Side-chain substitutions in a nanobody directed at an archaeal RNA-binding protein

The site on this RNA-binding protein, from an unclassified member of Candidatus Bathyarchaeota, posed a mixed chemical problem. Leucines and aromatic rings lay among acidic side chains, across helices, strands and loops, so a binder had to cover nonpolar surface while accommodating the charges beside it. The binder was a nanobody of 126 residues. All structures and binding outcomes described here were produced by computation, and none was measured.

Target sequence: MAELRESLGLDLEEFFGTKPRIELLETRDCEVFLSNGKAVLLRMDDNIVPTLLFDEYLPLLPRVVVDMGAIPHICNGADVMAPGILRVEGEFSKDDLVLVVDERHGRPLAVGRALTDSETVKSAKHGRVVKNLHYVGDKIWKTLKKI

Starting nanobody: QVQLQESGGGLVQAGGSLRLSCAASERISSFFAVGWFRQGPGKEREFAAAILMLGGIRYYADSVKGRFTISRDNDKNTVYLQMNSLKPDDTAVYYCAATRYFRIDRIRKPDGYDYWGQGTQVTVSS

Structure prediction before any mutation:
């Protein structure tokens, strides 16, 4: 059941500028904002993130390319660890959003939050470097695919 | 009404640094983008840098890439432009601008922005 709720700090009608039909779907874990029936944003705790269906926004994000061995872990909710990263495309600072993509086709796997800057990620040999916020196969993803 | 106030301009020698601040009367997280533009003597207003609030994505003009850094502090409601390795050609009035609309194709253009500050003068002497 969706519950309409005014978004603090972001007005989606202005954001899209086309008089979109804005809907709020509240789940146990997050709020989902829909524009004309398409899920575009999530709010979870203190994070506002684009969904993996927001095709117009995802290409704007810097990318963290992971190896094939990392994919099952990312798609099961694991954070991105430095050994799993093949390269970084674009620039980011700590707390910025990044798109986690696979090495073969650059397919989006997750939207994450950088735990350090892009230059540090490039040289890191170990440790957690991207917090996984929203990934292919999570509860929200499965809900969004049924819409 | 949204108000943007720039500060941090001044006179600096070539090779020096300045940090510009743009304070907003509303939460900067409510904007799609905040940008810096500049207008040199006898020139049109030109793009310098921009940051997208959702995710922190940054854009720079080629003429300033590597020397200027745009950043934000959501708690202080402020966007910054750190300007290093300044050159006399960087002399201009610097304007902060913001928009709430998703206009990515106009992020580098003045007509992509709806709110403007009054500007702050930066003068770089040789």

Numbering runs sequentially along each chain and follows no antibody scheme. In the starting model, the binder's CDR2 lay against target Ile48, Pro50, Tyr57, Leu60, Leu61, Asp96 and Leu97, while CDR3 reached from target Glu14 and Phe15 to Leu60. Each step made one substitution in the current lead, initially the starting design, and was judged against it.

Step 1. Binding-wise, the Y101K variant was predicted to be about unchanged. In CDR3, Tyr101 had rested against target Glu14 and Gly17, whereas lysine kept only Glu14, without forming a salt bridge. The ring appeared dispensable, but the substitution was not retained.

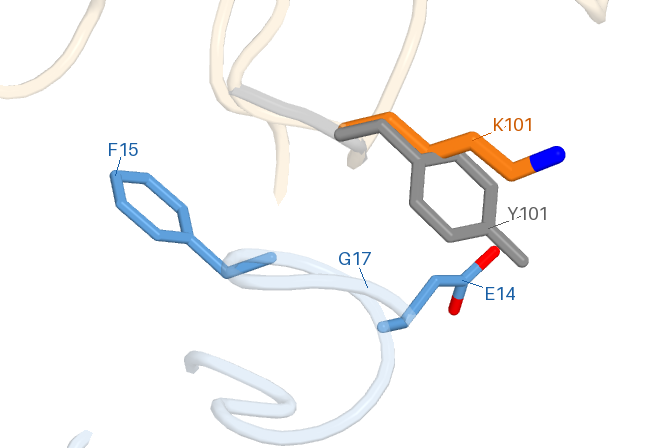
Y101K beside target Glu14, Phe15 and Gly17, with the old side chain gray, the new one orange and target residues blue. Only one of the repeated predictions is pictured each time, with dashes for its possible hydrogen bonds; the text follows the consensus of the predictions, so the two can differ.

Step 2. G55A was computed against the current lead, and the outcome was strongly negative for binding. Gly55, in CDR2, had made a backbone-to-backbone hydrogen bond with target Leu97; with alanine, no reliable binding arrangement emerged. So close an approach may leave no room even for a methyl group.

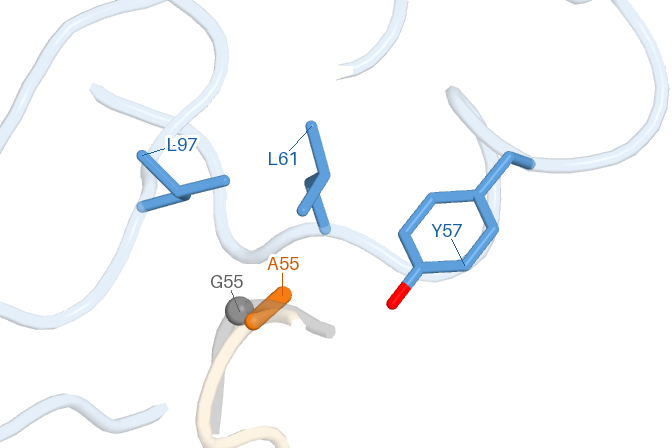
G55A with target Tyr57, Leu61 and Leu97.

Step 3. The prediction for F102R was, in short, much worse. Phe102 of CDR3 had packed against target Phe15, Phe54, Glu56, Tyr57 and Leu60 and hydrogen-bonded to the Phe15 backbone. The arginine variant could not be placed with confidence, probably because a charged group suited this largely aromatic patch poorly.

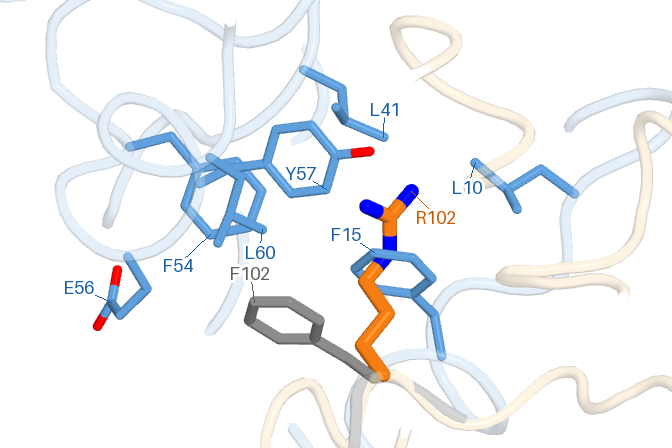
F102R laid onto the earlier design's pose, with target residues including Phe15, Phe54, Tyr57 and Leu60.

Step 4. For I104P, the modelled effect on binding was favorable, and the variant became the current lead. Isoleucine and proline both touched target Leu60 from CDR3, so the contacts did not explain the gain. Proline restricts backbone rotation and may have steadied the loop.

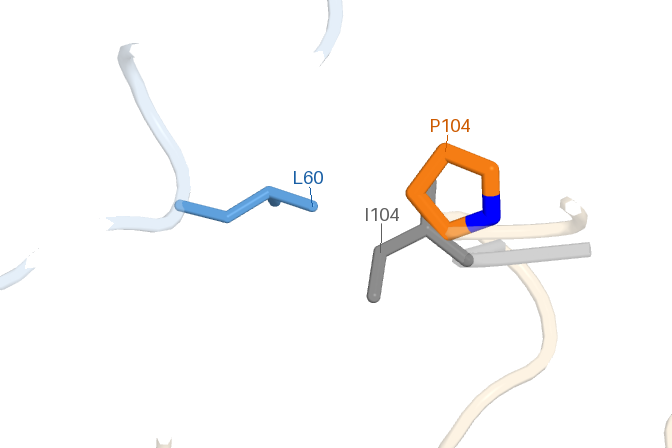
I104P beside target Leu60.

Step 5. Evaluation of G56K suggested poorer binding, and the lead stood. Gly56 in CDR2 had only grazed target Asp96; lysine packed against it and formed a salt bridge, while binder Phe32 gained contact with target Leu60. These additions did not account for the decline, which might reflect the loss of glycine's backbone freedom.

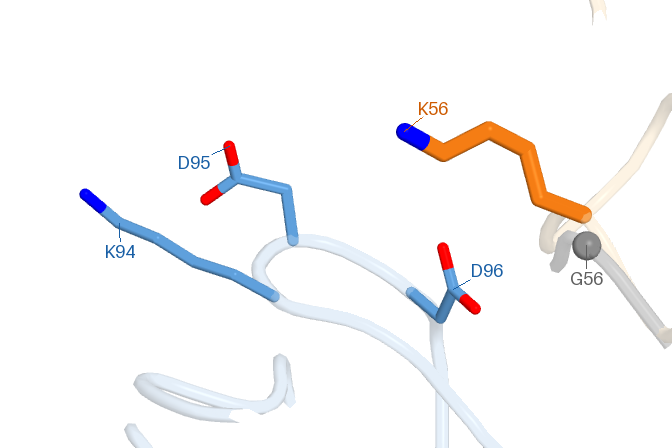
G56K with target Lys94, Asp95 and Asp96.

Step 6. In binding terms, R58Y was predicted to change little, and it was not adopted. Arg58 of CDR2 had offered a hydrogen bond to target Ser93 and a salt bridge to Asp96. Tyrosine instead lay against Asp96 and hydrogen-bonded to it, suggesting that a neutral polar partner could replace the charge.

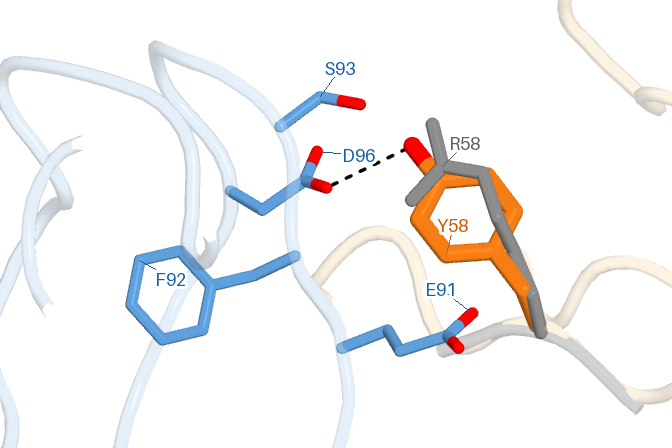
R58Y with target Glu91, Phe92, Ser93 and Asp96.

Step 7. Set against the current lead, L54Q gave a sharply negative computed outcome. Leu54 in CDR2 had nestled against target Ile48, Pro50 and Tyr57, with a backbone hydrogen bond to the tyrosine. Glutamine yielded no dependable pose, plausibly because its amide was costly to bury among nonpolar groups.

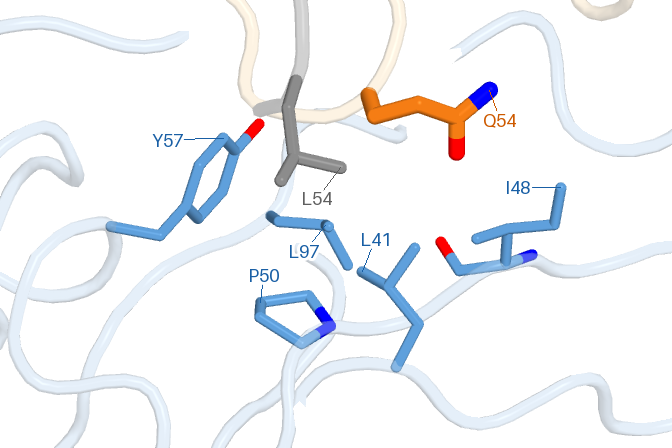
L54Q with target Leu41, Ile48, Pro50, Tyr57 and Leu97.

Step 8. G55N could be summed up as far worse in prediction. The backbone bond from Gly55 to target Leu97 gave way to an uncertain complex. Asparagine often tolerates the backbone angles that glycine adopts, so this result pointed tentatively to a lack of space.

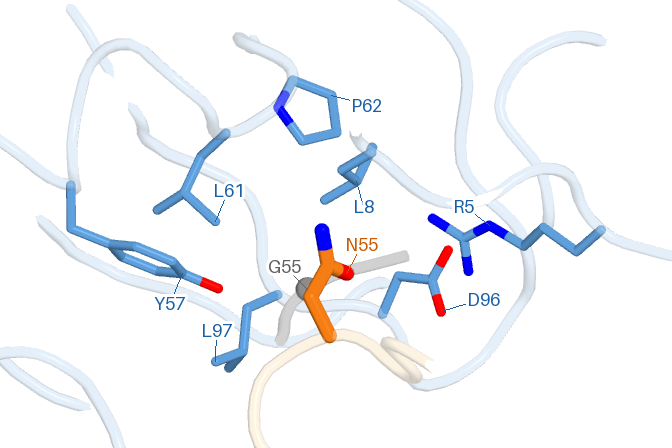
G55N with target residues including Tyr57, Leu61, Asp96 and Leu97.

Step 9. The expected effect of I57L on binding was highly unfavorable. The binder's Ile57, in CDR2, had contacted target Tyr57, Leu60 and Leu61. Leucine kept Leu60 and reached Pro62 but lost the other two, although binder Phe32 picked up Leu60. Since the two side chains are isomers, shape seemed to matter more than hydrophobicity.

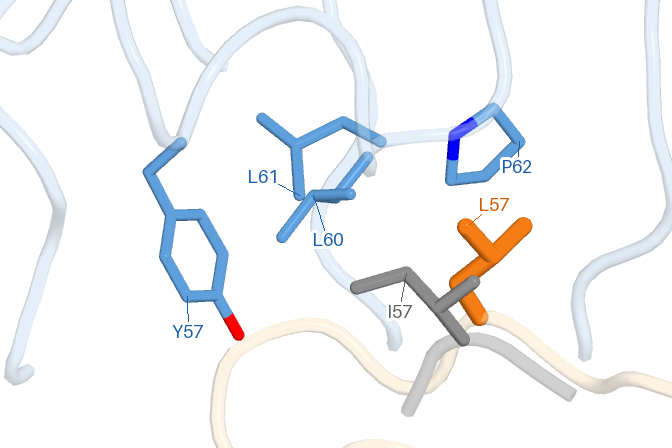
I57L with target Tyr57, Leu60, Leu61 and Pro62.

Step 10. Modelling R58W suggested weaker binding. Tryptophan spread over target Glu91, Phe92 and Ser93 but gave up arginine's polar bonds to Ser93 and Asp96, and binder Leu54 lost touch with target Pro50. Arginine and tyrosine had both engaged Asp96, and the extra packing apparently could not compensate for leaving it.

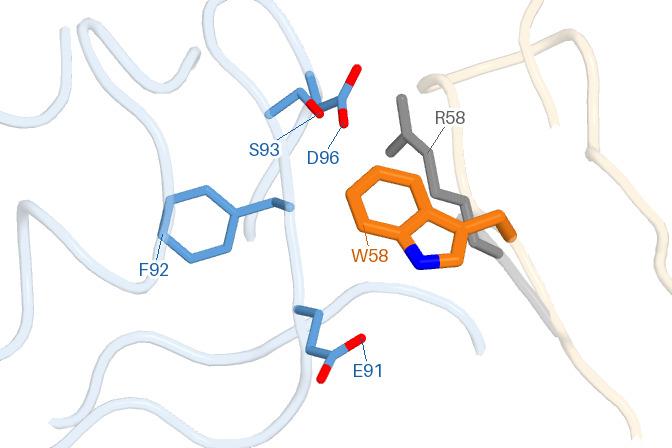
R58W with target Glu91, Phe92, Ser93 and Asp96.

Step 11. As for binding, the Y115D variant was predicted to be essentially unchanged and was set aside. Tyr115 in CDR3 had merely brushed target Glu14, and aspartate made no lasting contact, as might be expected at the margin of an interface.

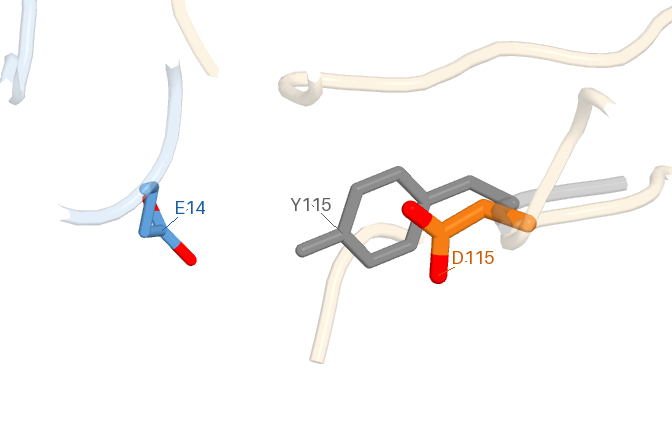
Y115D near target Glu14.

Step 12. Y101K was computed again, now in the lead carrying Pro104; the outcome was positive for binding, and the substitution was kept. As before, lysine retained target Glu14 and lost Gly17, while binder Arg100 came near the like-charged target Arg5. Neither change clearly explained the gain. Lysine may complement the acidic Glu14, but given the neutral result in step 1, the benefit could depend on Pro104 or reflect variation between predictions.

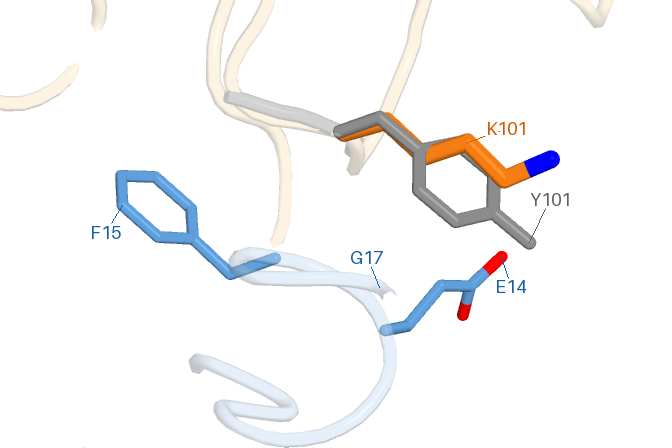
Y101K with target Glu14, Phe15 and Gly17.

Step 13. In a word, the forecast for I57P was better, and it joined the current lead. Proline gave up isoleucine's contact with target Tyr57 but held Leu60 and Leu61 and added Pro62, while binder Tyr59 gained a hydrogen bond to the Leu60 backbone. Leucine had also lost Tyr57 and reached Pro62, so proline's advantage may have lain in keeping Leu61, gaining that bond or stiffening CDR2.

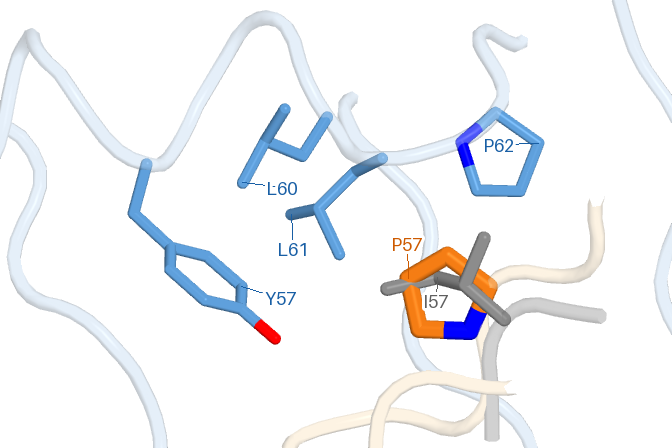
I57P with target Tyr57, Leu60, Leu61 and Pro62.

Step 14. For D114A, the model indicated almost no effect on binding, and the lead stood. Neither residue at this CDR3 position made steady contact with the target. The backbone hydrogen bond between binder Ser30 and target Gly9 disappeared, apparently at little cost.

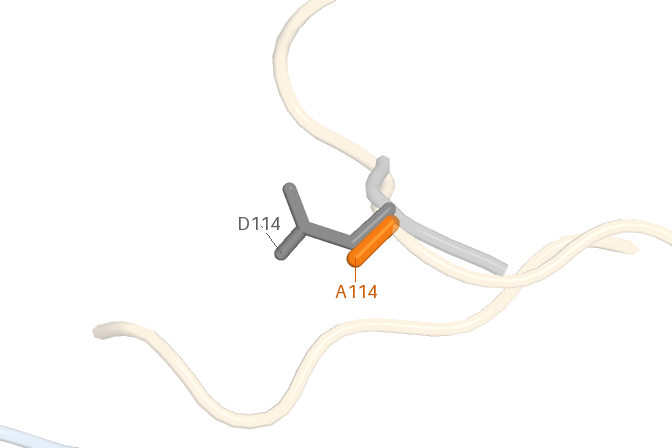
D114A, with no target residue near enough to be drawn.

Step 15. Assessment of G55L suggested much poorer binding. Leucine packed against target Ile48, Pro50, Tyr57 and Leu97, but the backbone bond to Leu97 was lost and the pose shifted. Binder Ser30, Phe32 and Leu54 lost contacts with target Gly9, Tyr57 and Ile48, respectively. The new side chain seemed to have intruded on the surface used by Leu54.

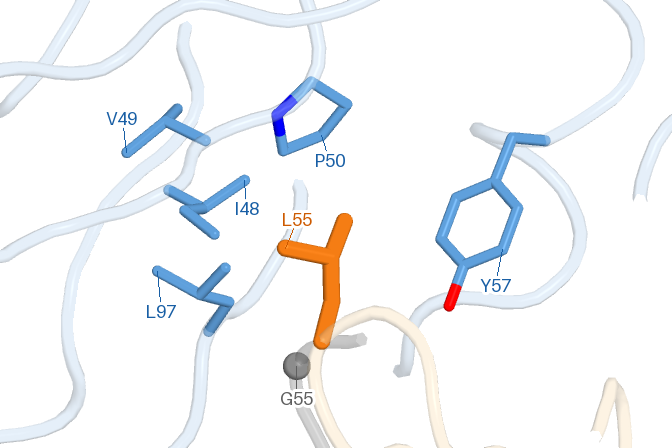
G55L with target Ile48, Val49, Pro50, Tyr57 and Leu97.

Step 16. Binding-wise, the G55R variant was predicted to be severely impaired. Where glycine had bonded to the backbone of target Leu97, arginine left no credible pose. Its positive charge evidently did not make up for its bulk, despite the neighboring target Asp96.

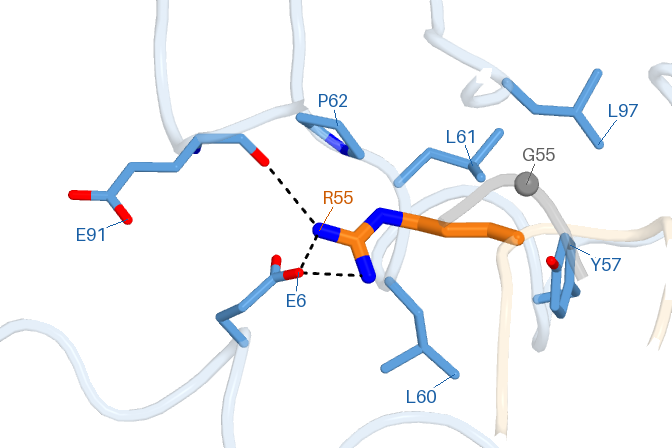
G55R with target residues including Tyr57, Leu61, Glu91 and Leu97.

Step 17. G55E was compared with the current lead, and the computed outcome was strongly negative. The model could not settle on a complex to replace the one in which Gly55 met target Leu97. With small, polar, nonpolar and charged replacements all faring badly, the likeliest obstacle was the presence of any side chain.

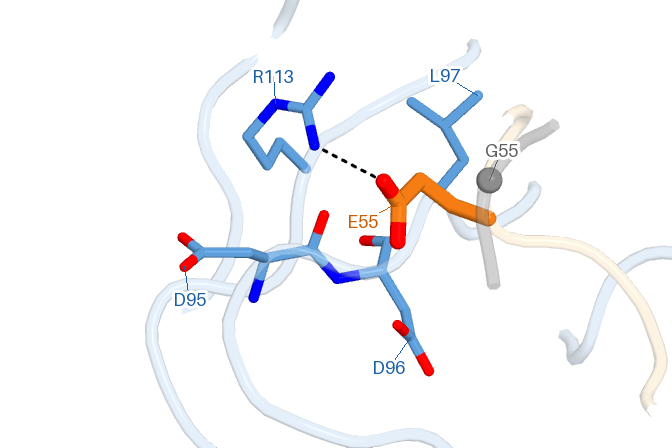
G55E with target Asp95, Asp96, Leu97 and Arg113.

Step 18. For L52P, the predicted effect on binding was markedly unfavorable. Leu52 in CDR2 had packed against target Leu60, whereas proline met target Leu12 in a different pose altogether. Proline lacks a backbone amide hydrogen and may have distorted the start of the loop.

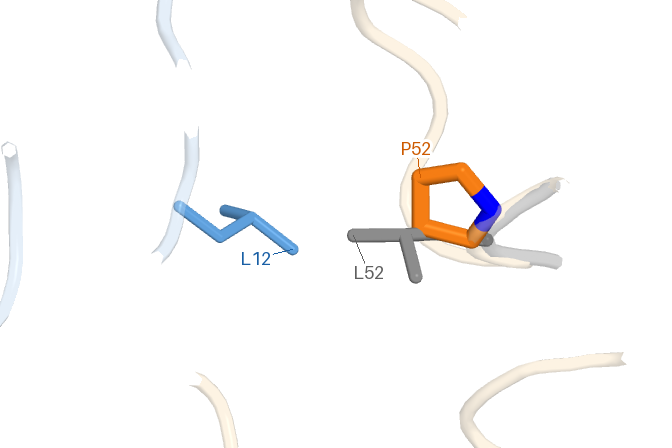
L52P near target Leu12, with the old binder laid onto the new pose.

The best design was the lead from step 13, carrying I57P/Y101K/I104P. It was predicted to bind far better than the starting nanobody, with a confidently modelled interface.

Final nanobody: QVQLQESGGGLVQAGGSLRLSCAASERISSFFAVGWFRQGPGKEREFAAAILMLGGPRYYADSVKGRFTISRDNDKNTVYLQMNSLKPDDTAVYYCAATRKFRPDRIRKPDGYDYWGQGTQVTVSS

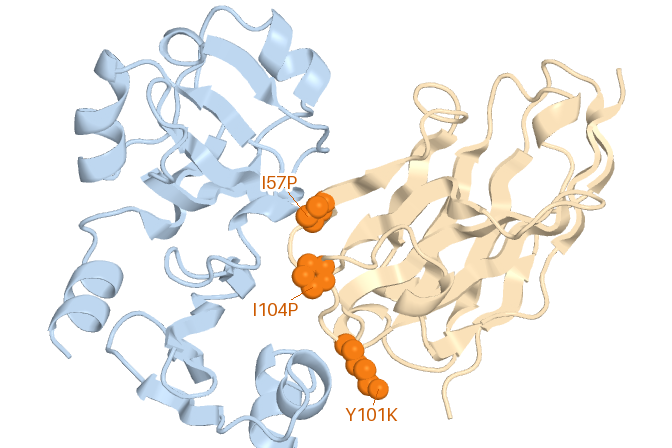
The whole final complex, with the target pale blue, the binder pale orange and side chains that differ from the start as orange spheres.

Overall, the predictions favored an interface carried by fitted nonpolar side chains and close backbone pairing. On the binder, they called for Leu54 against target Ile48, Pro50 and Tyr57, glycine at 55 against the target's Leu97 backbone, and Phe102 on the aromatic patch of target Phe15, Phe54 and Tyr57. Around target Leu60, they favored leucine at binder position 52 and proline at 57 and 104. Binder position 58 did best with a polar partner for target Asp96, either arginine or tyrosine, and lysine at 101 helped in the design carrying Pro104. Positions 114 and 115 appeared to matter little.

The predictions argued against any side chain at binder position 55, polar or charged replacements at 54 and 102, proline at 52, lysine at 56, leucine at 57 and tryptophan at 58. Neither an added salt bridge nor extra packing was enough in itself to improve modelled binding.